# Side-chain edits in a minibinder against Gp37

The target is the Gp37 protein from Flavobacteriales, possibly a single domain of it.

Target sequence: MEVLLTNIQNKIAEITAIKYVDEDWGQLDYYSPNLPVQFPCCLIDLNDGDFSNIGQDLSRSPKNRQNATMLVKLSLANMKLSNTSFKAPKSQKDTAWNIFGLMEEIHKKMQGFSPDVNCSKMLRKTFHRTKRDDGIQEYAIYYTFEAVNV

Starting binder: SEEEKRKVAEAKEKAEALEEAAEKLEKDPSLSEETRIQALQFTLLKAQREQRVLARLQENSEVRQETRRRLEFLRKRAIRLLRAKGVPVDDN

Every structure and every effect on binding described here is a computer prediction, not a measurement.

## K46F

Binder K46, on helix 2, forms salt bridges with target D29 and D134, hydrogen-bonds to the L28 backbone and rests against Y31, but lies near the like-charged R132. What does phenylalanine do here?

It is predicted to weaken binding greatly, so the starting design remains the incumbent, the best so far. The variant cannot be placed reliably on the target. Losing lysine's polar bonds probably costs more than any relief from repulsion returns.

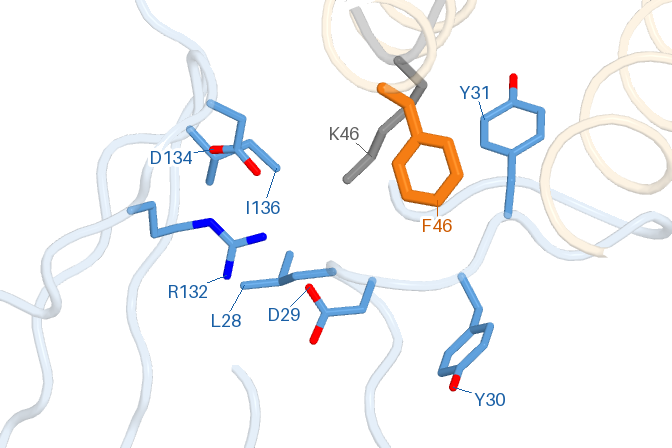
K46F near target L28, D29, Y31, R132 and D134, with the old side chain gray, the new one orange and target residues blue. Dashes in these pictures mark polar contacts in a single prediction; the text counts only contacts that most of the models share.

## K14F + D90L

Binder K14, on helix 1, lies against target Y31, while binder D90 sits in a loop with no lasting contact. What if both become hydrophobic?

The pair is expected to hurt. F14 still meets target Y31, but that ring's other partners shift: binder A21 and F42 reach it, while A17 and K46 lose it. This rearrangement may be the cost, though neither edit is tested alone.

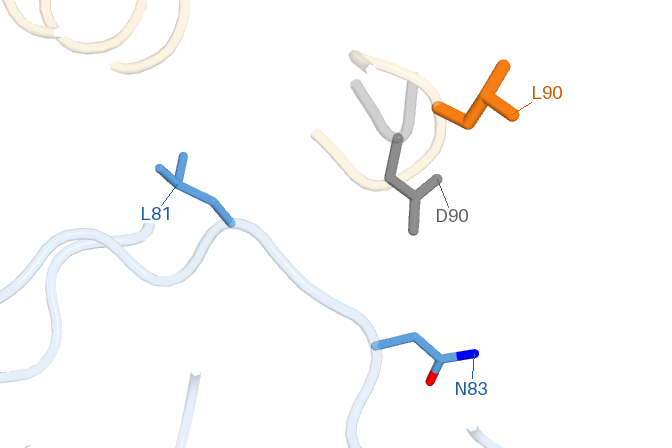
D90L with target L81 and N83.

## E50D

Binder E50, on helix 2, both hydrogen-bonds to target Y31 and packs against it. How does a shorter acid compare?

Binding is predicted to weaken. D50 keeps the hydrogen bond but gives up the packing, which suggests that glutamate's extra methylene makes a useful contact in this design.

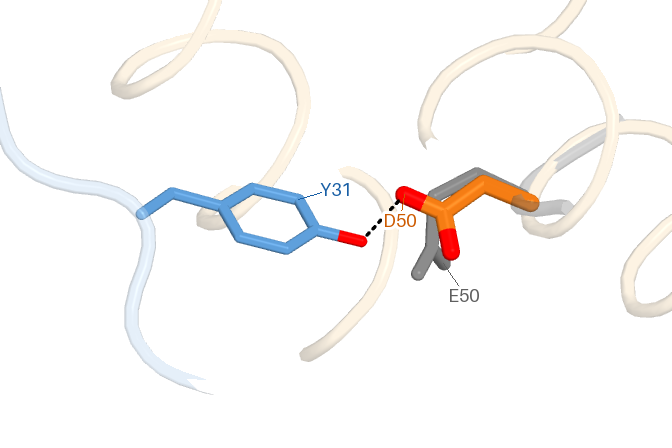
E50D beside target Y31.

## L45R + R49D

On helix 2, binder L45 nestles against target M79, L81 and G135. Binder R49 runs along target D133 and D134, forming a salt bridge with D133. What follows from charging the first and reversing the charge of the second?

The prediction is much weaker binding, with no dependable bound arrangement. Either edit could be responsible: one brings a charge to a largely nonpolar patch, and the other sets an acid against acids.

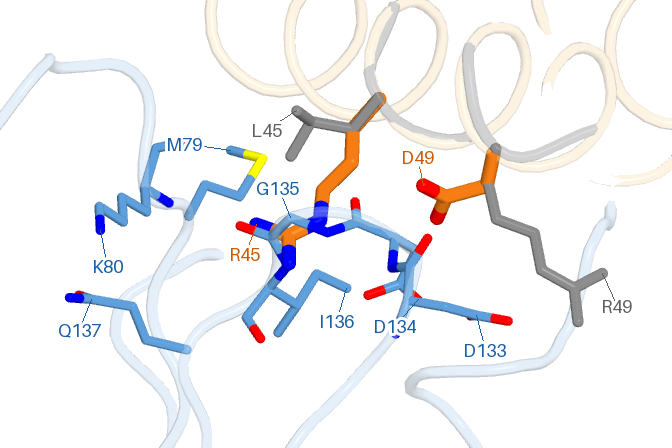
L45R + R49D laid onto the incumbent's pose, near target M79, D133, D134 and G135.

## K14L

Binder K14 leans on the ring of target Y31. What happens with leucine in its place?

This edit is expected to hurt. L14 only grazes target D29, and binder A17 and E50 also lose contact with Y31. A short, branched side chain seems a poor support for the cluster around that tyrosine.

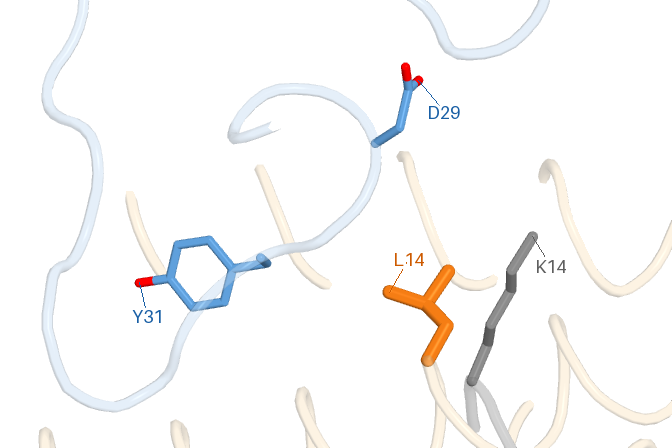
K14L with target D29 and Y31.

## K14H + E20Q

Along helix 1, binder K14 touches target Y31 and binder E20 touches target P33. How do histidine and glutamine fare there?

Together they are predicted to strengthen binding, and the variant becomes the incumbent. Both positions keep their partners, while binder L45 loses target G135, so the contacts do not explain the gain. A compact polar ring may suit Y31, or a neutral amide may suit P33, but the credit cannot be divided.

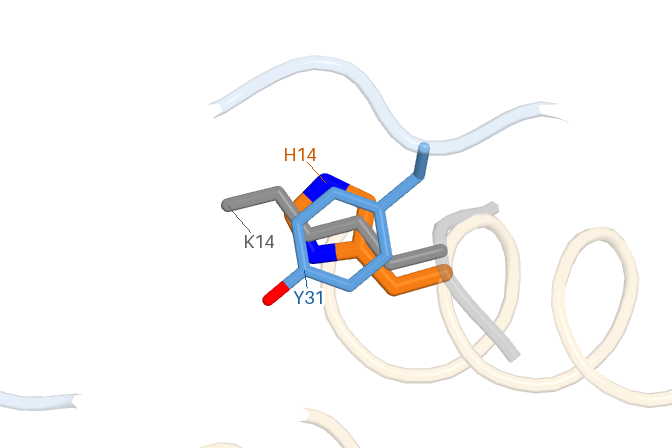
K14H beside target Y31.

## K24T + R49H

In the incumbent, binder K24 on helix 1 hydrogen-bonds to target N34, and binder R49 pairs with target D133 while touching D134. What comes of shortening both?

Weaker binding is predicted. T24 merely brushes target P33. H49 touches D134 and hydrogen-bonds to the D133 backbone, but the salt bridge is gone, and binder F42 slips off target P36 and F39. Lost reach and charge are plausible causes.

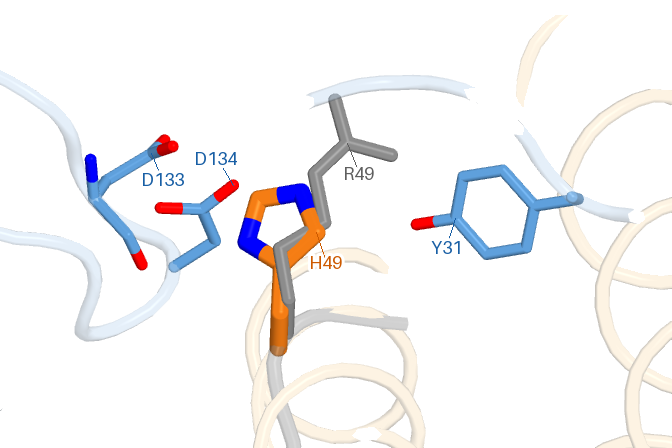
R49H with target Y31, D133 and D134.

## A39E + R49Y

Binder A39, on helix 2, just reaches target L35, while binder R49 faces target D133 and D134. What is the effect of glutamate and tyrosine at these positions?

They are expected to hurt badly, and the modelled complex is too uncertain to show contacts. Tyrosine cannot supply the salt bridge to D133, and glutamate puts a charge near a leucine; either may contribute.

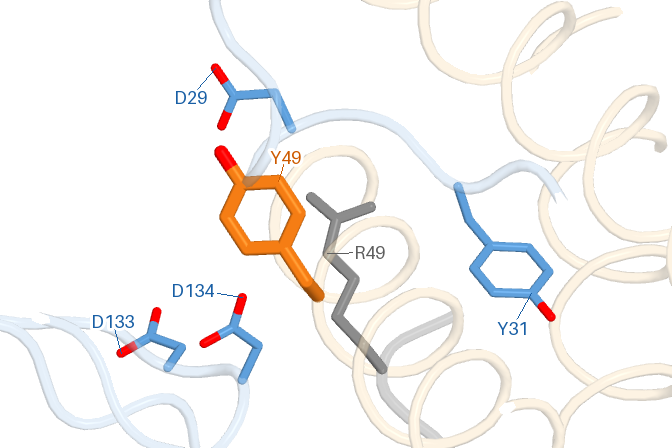
R49Y with target D29, Y31, D133 and D134.

## F42W + F73K

Binder F42, on helix 2, sits among target L35, P36 and F39. Binder F73, on helix 3, has no regular partner on the target. What do a larger ring at 42 and a lysine at 73 bring?

The variant is predicted to strengthen binding, and both edits pass into the incumbent. W42 keeps the old partners and extends to target L28 and I136. Better filling of this hydrophobic pocket is the likely reason, although a contribution from K73 cannot be excluded.

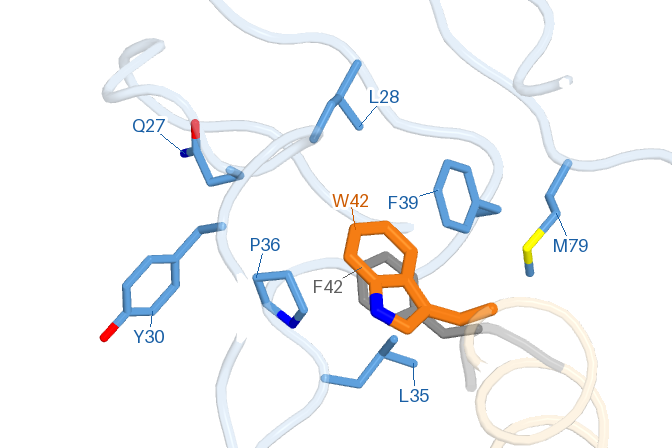
F42W among target L28, L35, P36 and F39.

## A21M

Binder A21, on helix 1, presents its methyl group to target P33. How does a long, flexible methionine compare?

It is expected to help, and it is carried forward. M21 lies along target P33, N34 and L35, probably burying loop surface that alanine is too small to cover.

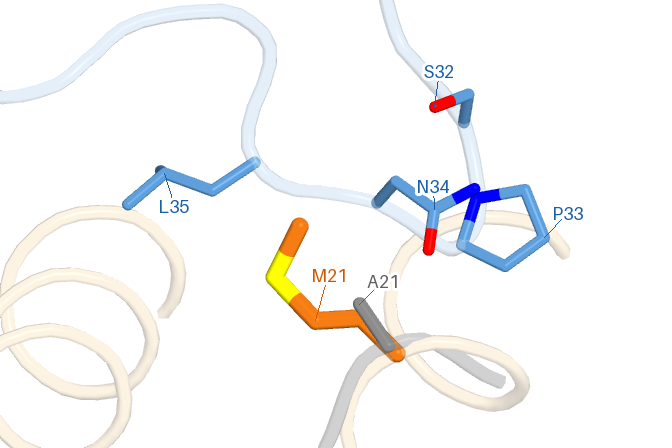
A21M along target S32, P33, N34 and L35.

## M21A + L45F

Binder M21 now spans target P33 to L35, and binder L45 rests on target M79. What if the first shrinks back while the second grows?

A large loss of binding is predicted. A21 reaches only P33, and although F45 adds target D134 and G135, binder T35 loses its hydrogen bond to target Q38 and binder Q38 leaves M79. Undoing A21M probably explains part of the drop; the bulkier F45 may also displace helix 2.

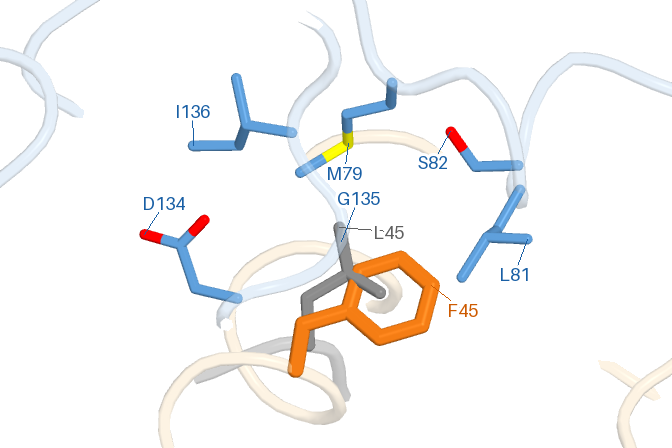
L45F near target M79, L81, D134 and G135.

## H14L + V89N

Binder H14 packs against target Y31, and V89, in a binder loop, skims target S82. How do leucine and asparagine perform?

The combination is expected to hurt severely. L14 still touches Y31, but binder A17, L18 and K46 no longer do, and N89 only brushes target L81. The earlier K14L result points toward position 14, without clearing V89N.

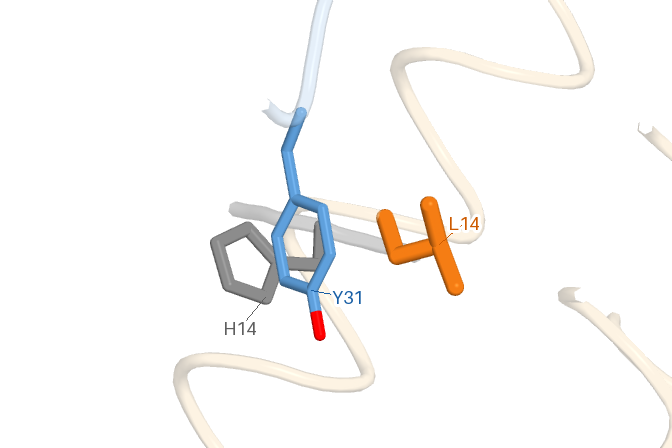
H14L beside target Y31.

## T43V + E50D

Binder T43, on helix 2, makes no persistent target contact, and binder E50 hydrogen-bonds to target Y31. What results from valine at 43 and aspartate at 50?

Predicted binding is about the same, and the incumbent stays. V43 remains out of contact and D50 preserves the hydrogen bond, so the interface apparently loses little.

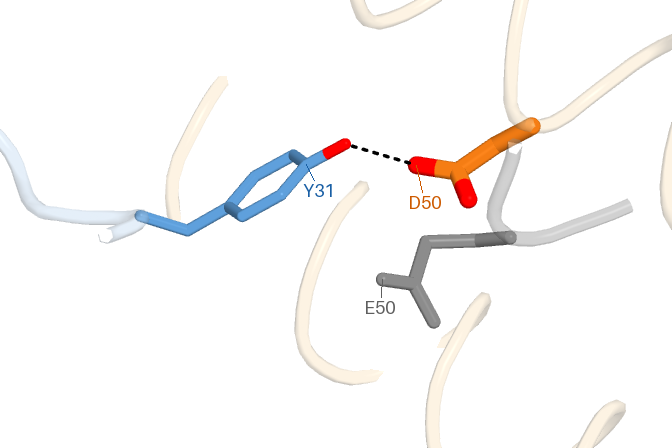
E50D with target Y31.

## E50F

The carboxylate of binder E50 accepts a hydrogen bond from target Y31. What happens if an aromatic ring replaces it?

Binding is predicted to weaken sharply. F50 finds no stable partner, binder W42 loses target L35, and binder M21 loses target N34. Binder L25 and L31 pick up L35, but this apparently cannot offset the missing hydrogen bond and the disturbed packing.

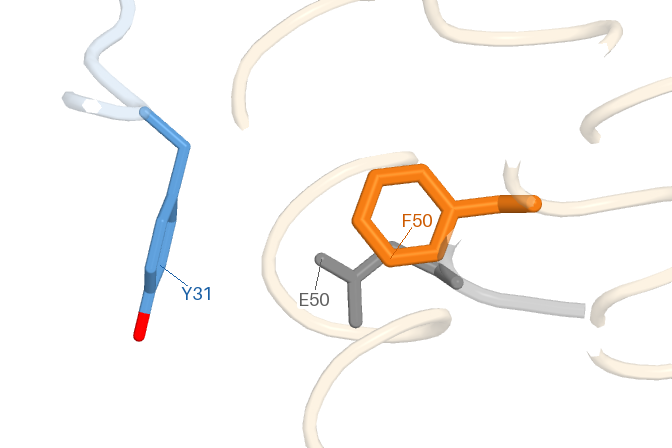
E50F with target Y31.

## E50D

In the current incumbent, binder E50 meets target Y31 through a hydrogen bond alone. What does aspartate do here without any accompanying edit?

It is expected to make little difference, so E50 stays. D50 retains the bond. The same edit is predicted to hurt the starting design, probably because glutamate there also has a packing contact to lose.

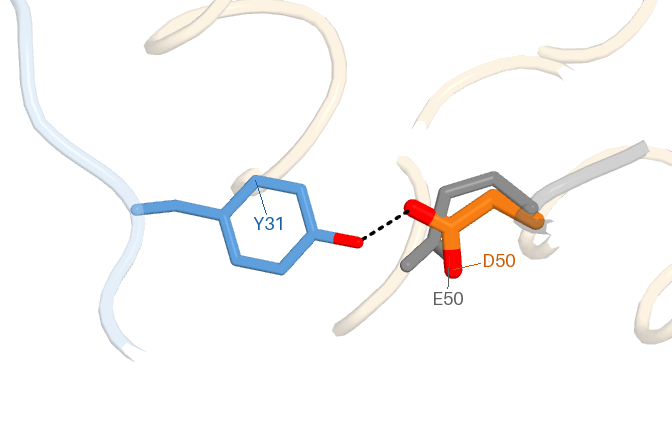
E50D next to target Y31.

## W42L + P88N

Binder W42 contacts target L28, L35, P36, F39 and I136, while P88, in a binder loop, lightly touches target S82. What follows from leucine at 42 and asparagine at 88?

These edits are predicted to weaken binding greatly. L42 gains target M79 but falls short of L28 and I136, and N88 only grazes target L81 and Q92. An underfilled pocket is the likeliest cause, though removing proline could also loosen the binder loop.

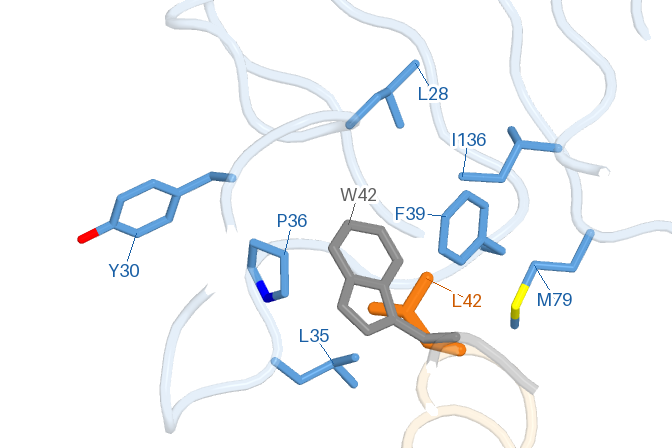
W42L among target L28, L35, P36, F39, M79 and I136.

## H14D + L18K

Binder H14 and L18, a turn apart on helix 1, both lie against target Y31. How does an oppositely charged pair fare there?

It is expected to hurt greatly, and no trustworthy placement on the target emerges. Charged groups are costly to strip of water and probably make a poor seat for the tyrosine, though each edit's share is unknown.

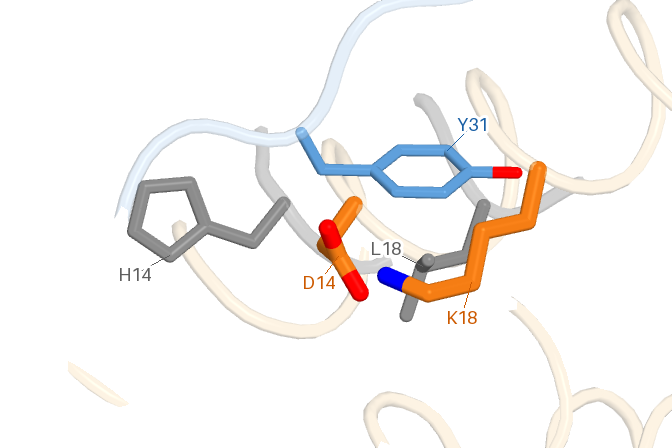
H14D + L18K around target Y31.

## What this target wants from a binder

The best design carries K14H + E20Q + A21M + F42W + F73K and is predicted to bind far more strongly than the start.

Final binder: SEEEKRKVAEAKEHAEALEQMAEKLEKDPSLSEETRIQALQWTLLKAQREQRVLARLQENSEVRQETRRRLEKLRKRAIRLLRAKGVPVDDN

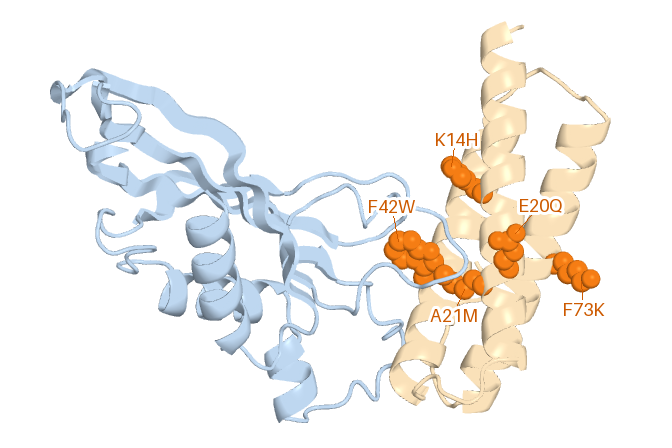
The final complex, with the target pale blue, the binder pale orange and side chains that differ from the start as orange spheres.

The predictions favor binder helices 1 and 2 fitted closely against the target's loops. They prefer a large aromatic at binder position 42, where tryptophan reaches target L28 and I136, and a long nonpolar residue at 21, where methionine covers target P33 to L35. Only A21M shows its benefit as a lone edit. Leucine at 45 suits target M79; variants with arginine or phenylalanine there, each with a second edit, fare much worse.

Around target Y31, the favored binder residues are histidine at 14, nonpolar A17 and L18, and a hydrogen-bonding acid at 50. Glutamate is the safer acid, since aspartate matches it only in the later design.

Facing the target's acidic residues, the predictions favor long, positive side chains: binder K46 for target D134 and binder R49 for target D133. Binder K24, T35, Q38 and R52 add hydrogen bonds, although their individual worth is untested.

The changes to avoid, on these predictions, are removing the positive charge at 46 or 49, shrinking 21 or 42, replacing the acid at 50 with a nonpolar ring, making 14 purely hydrophobic, and putting a charged pair at 14 and 18.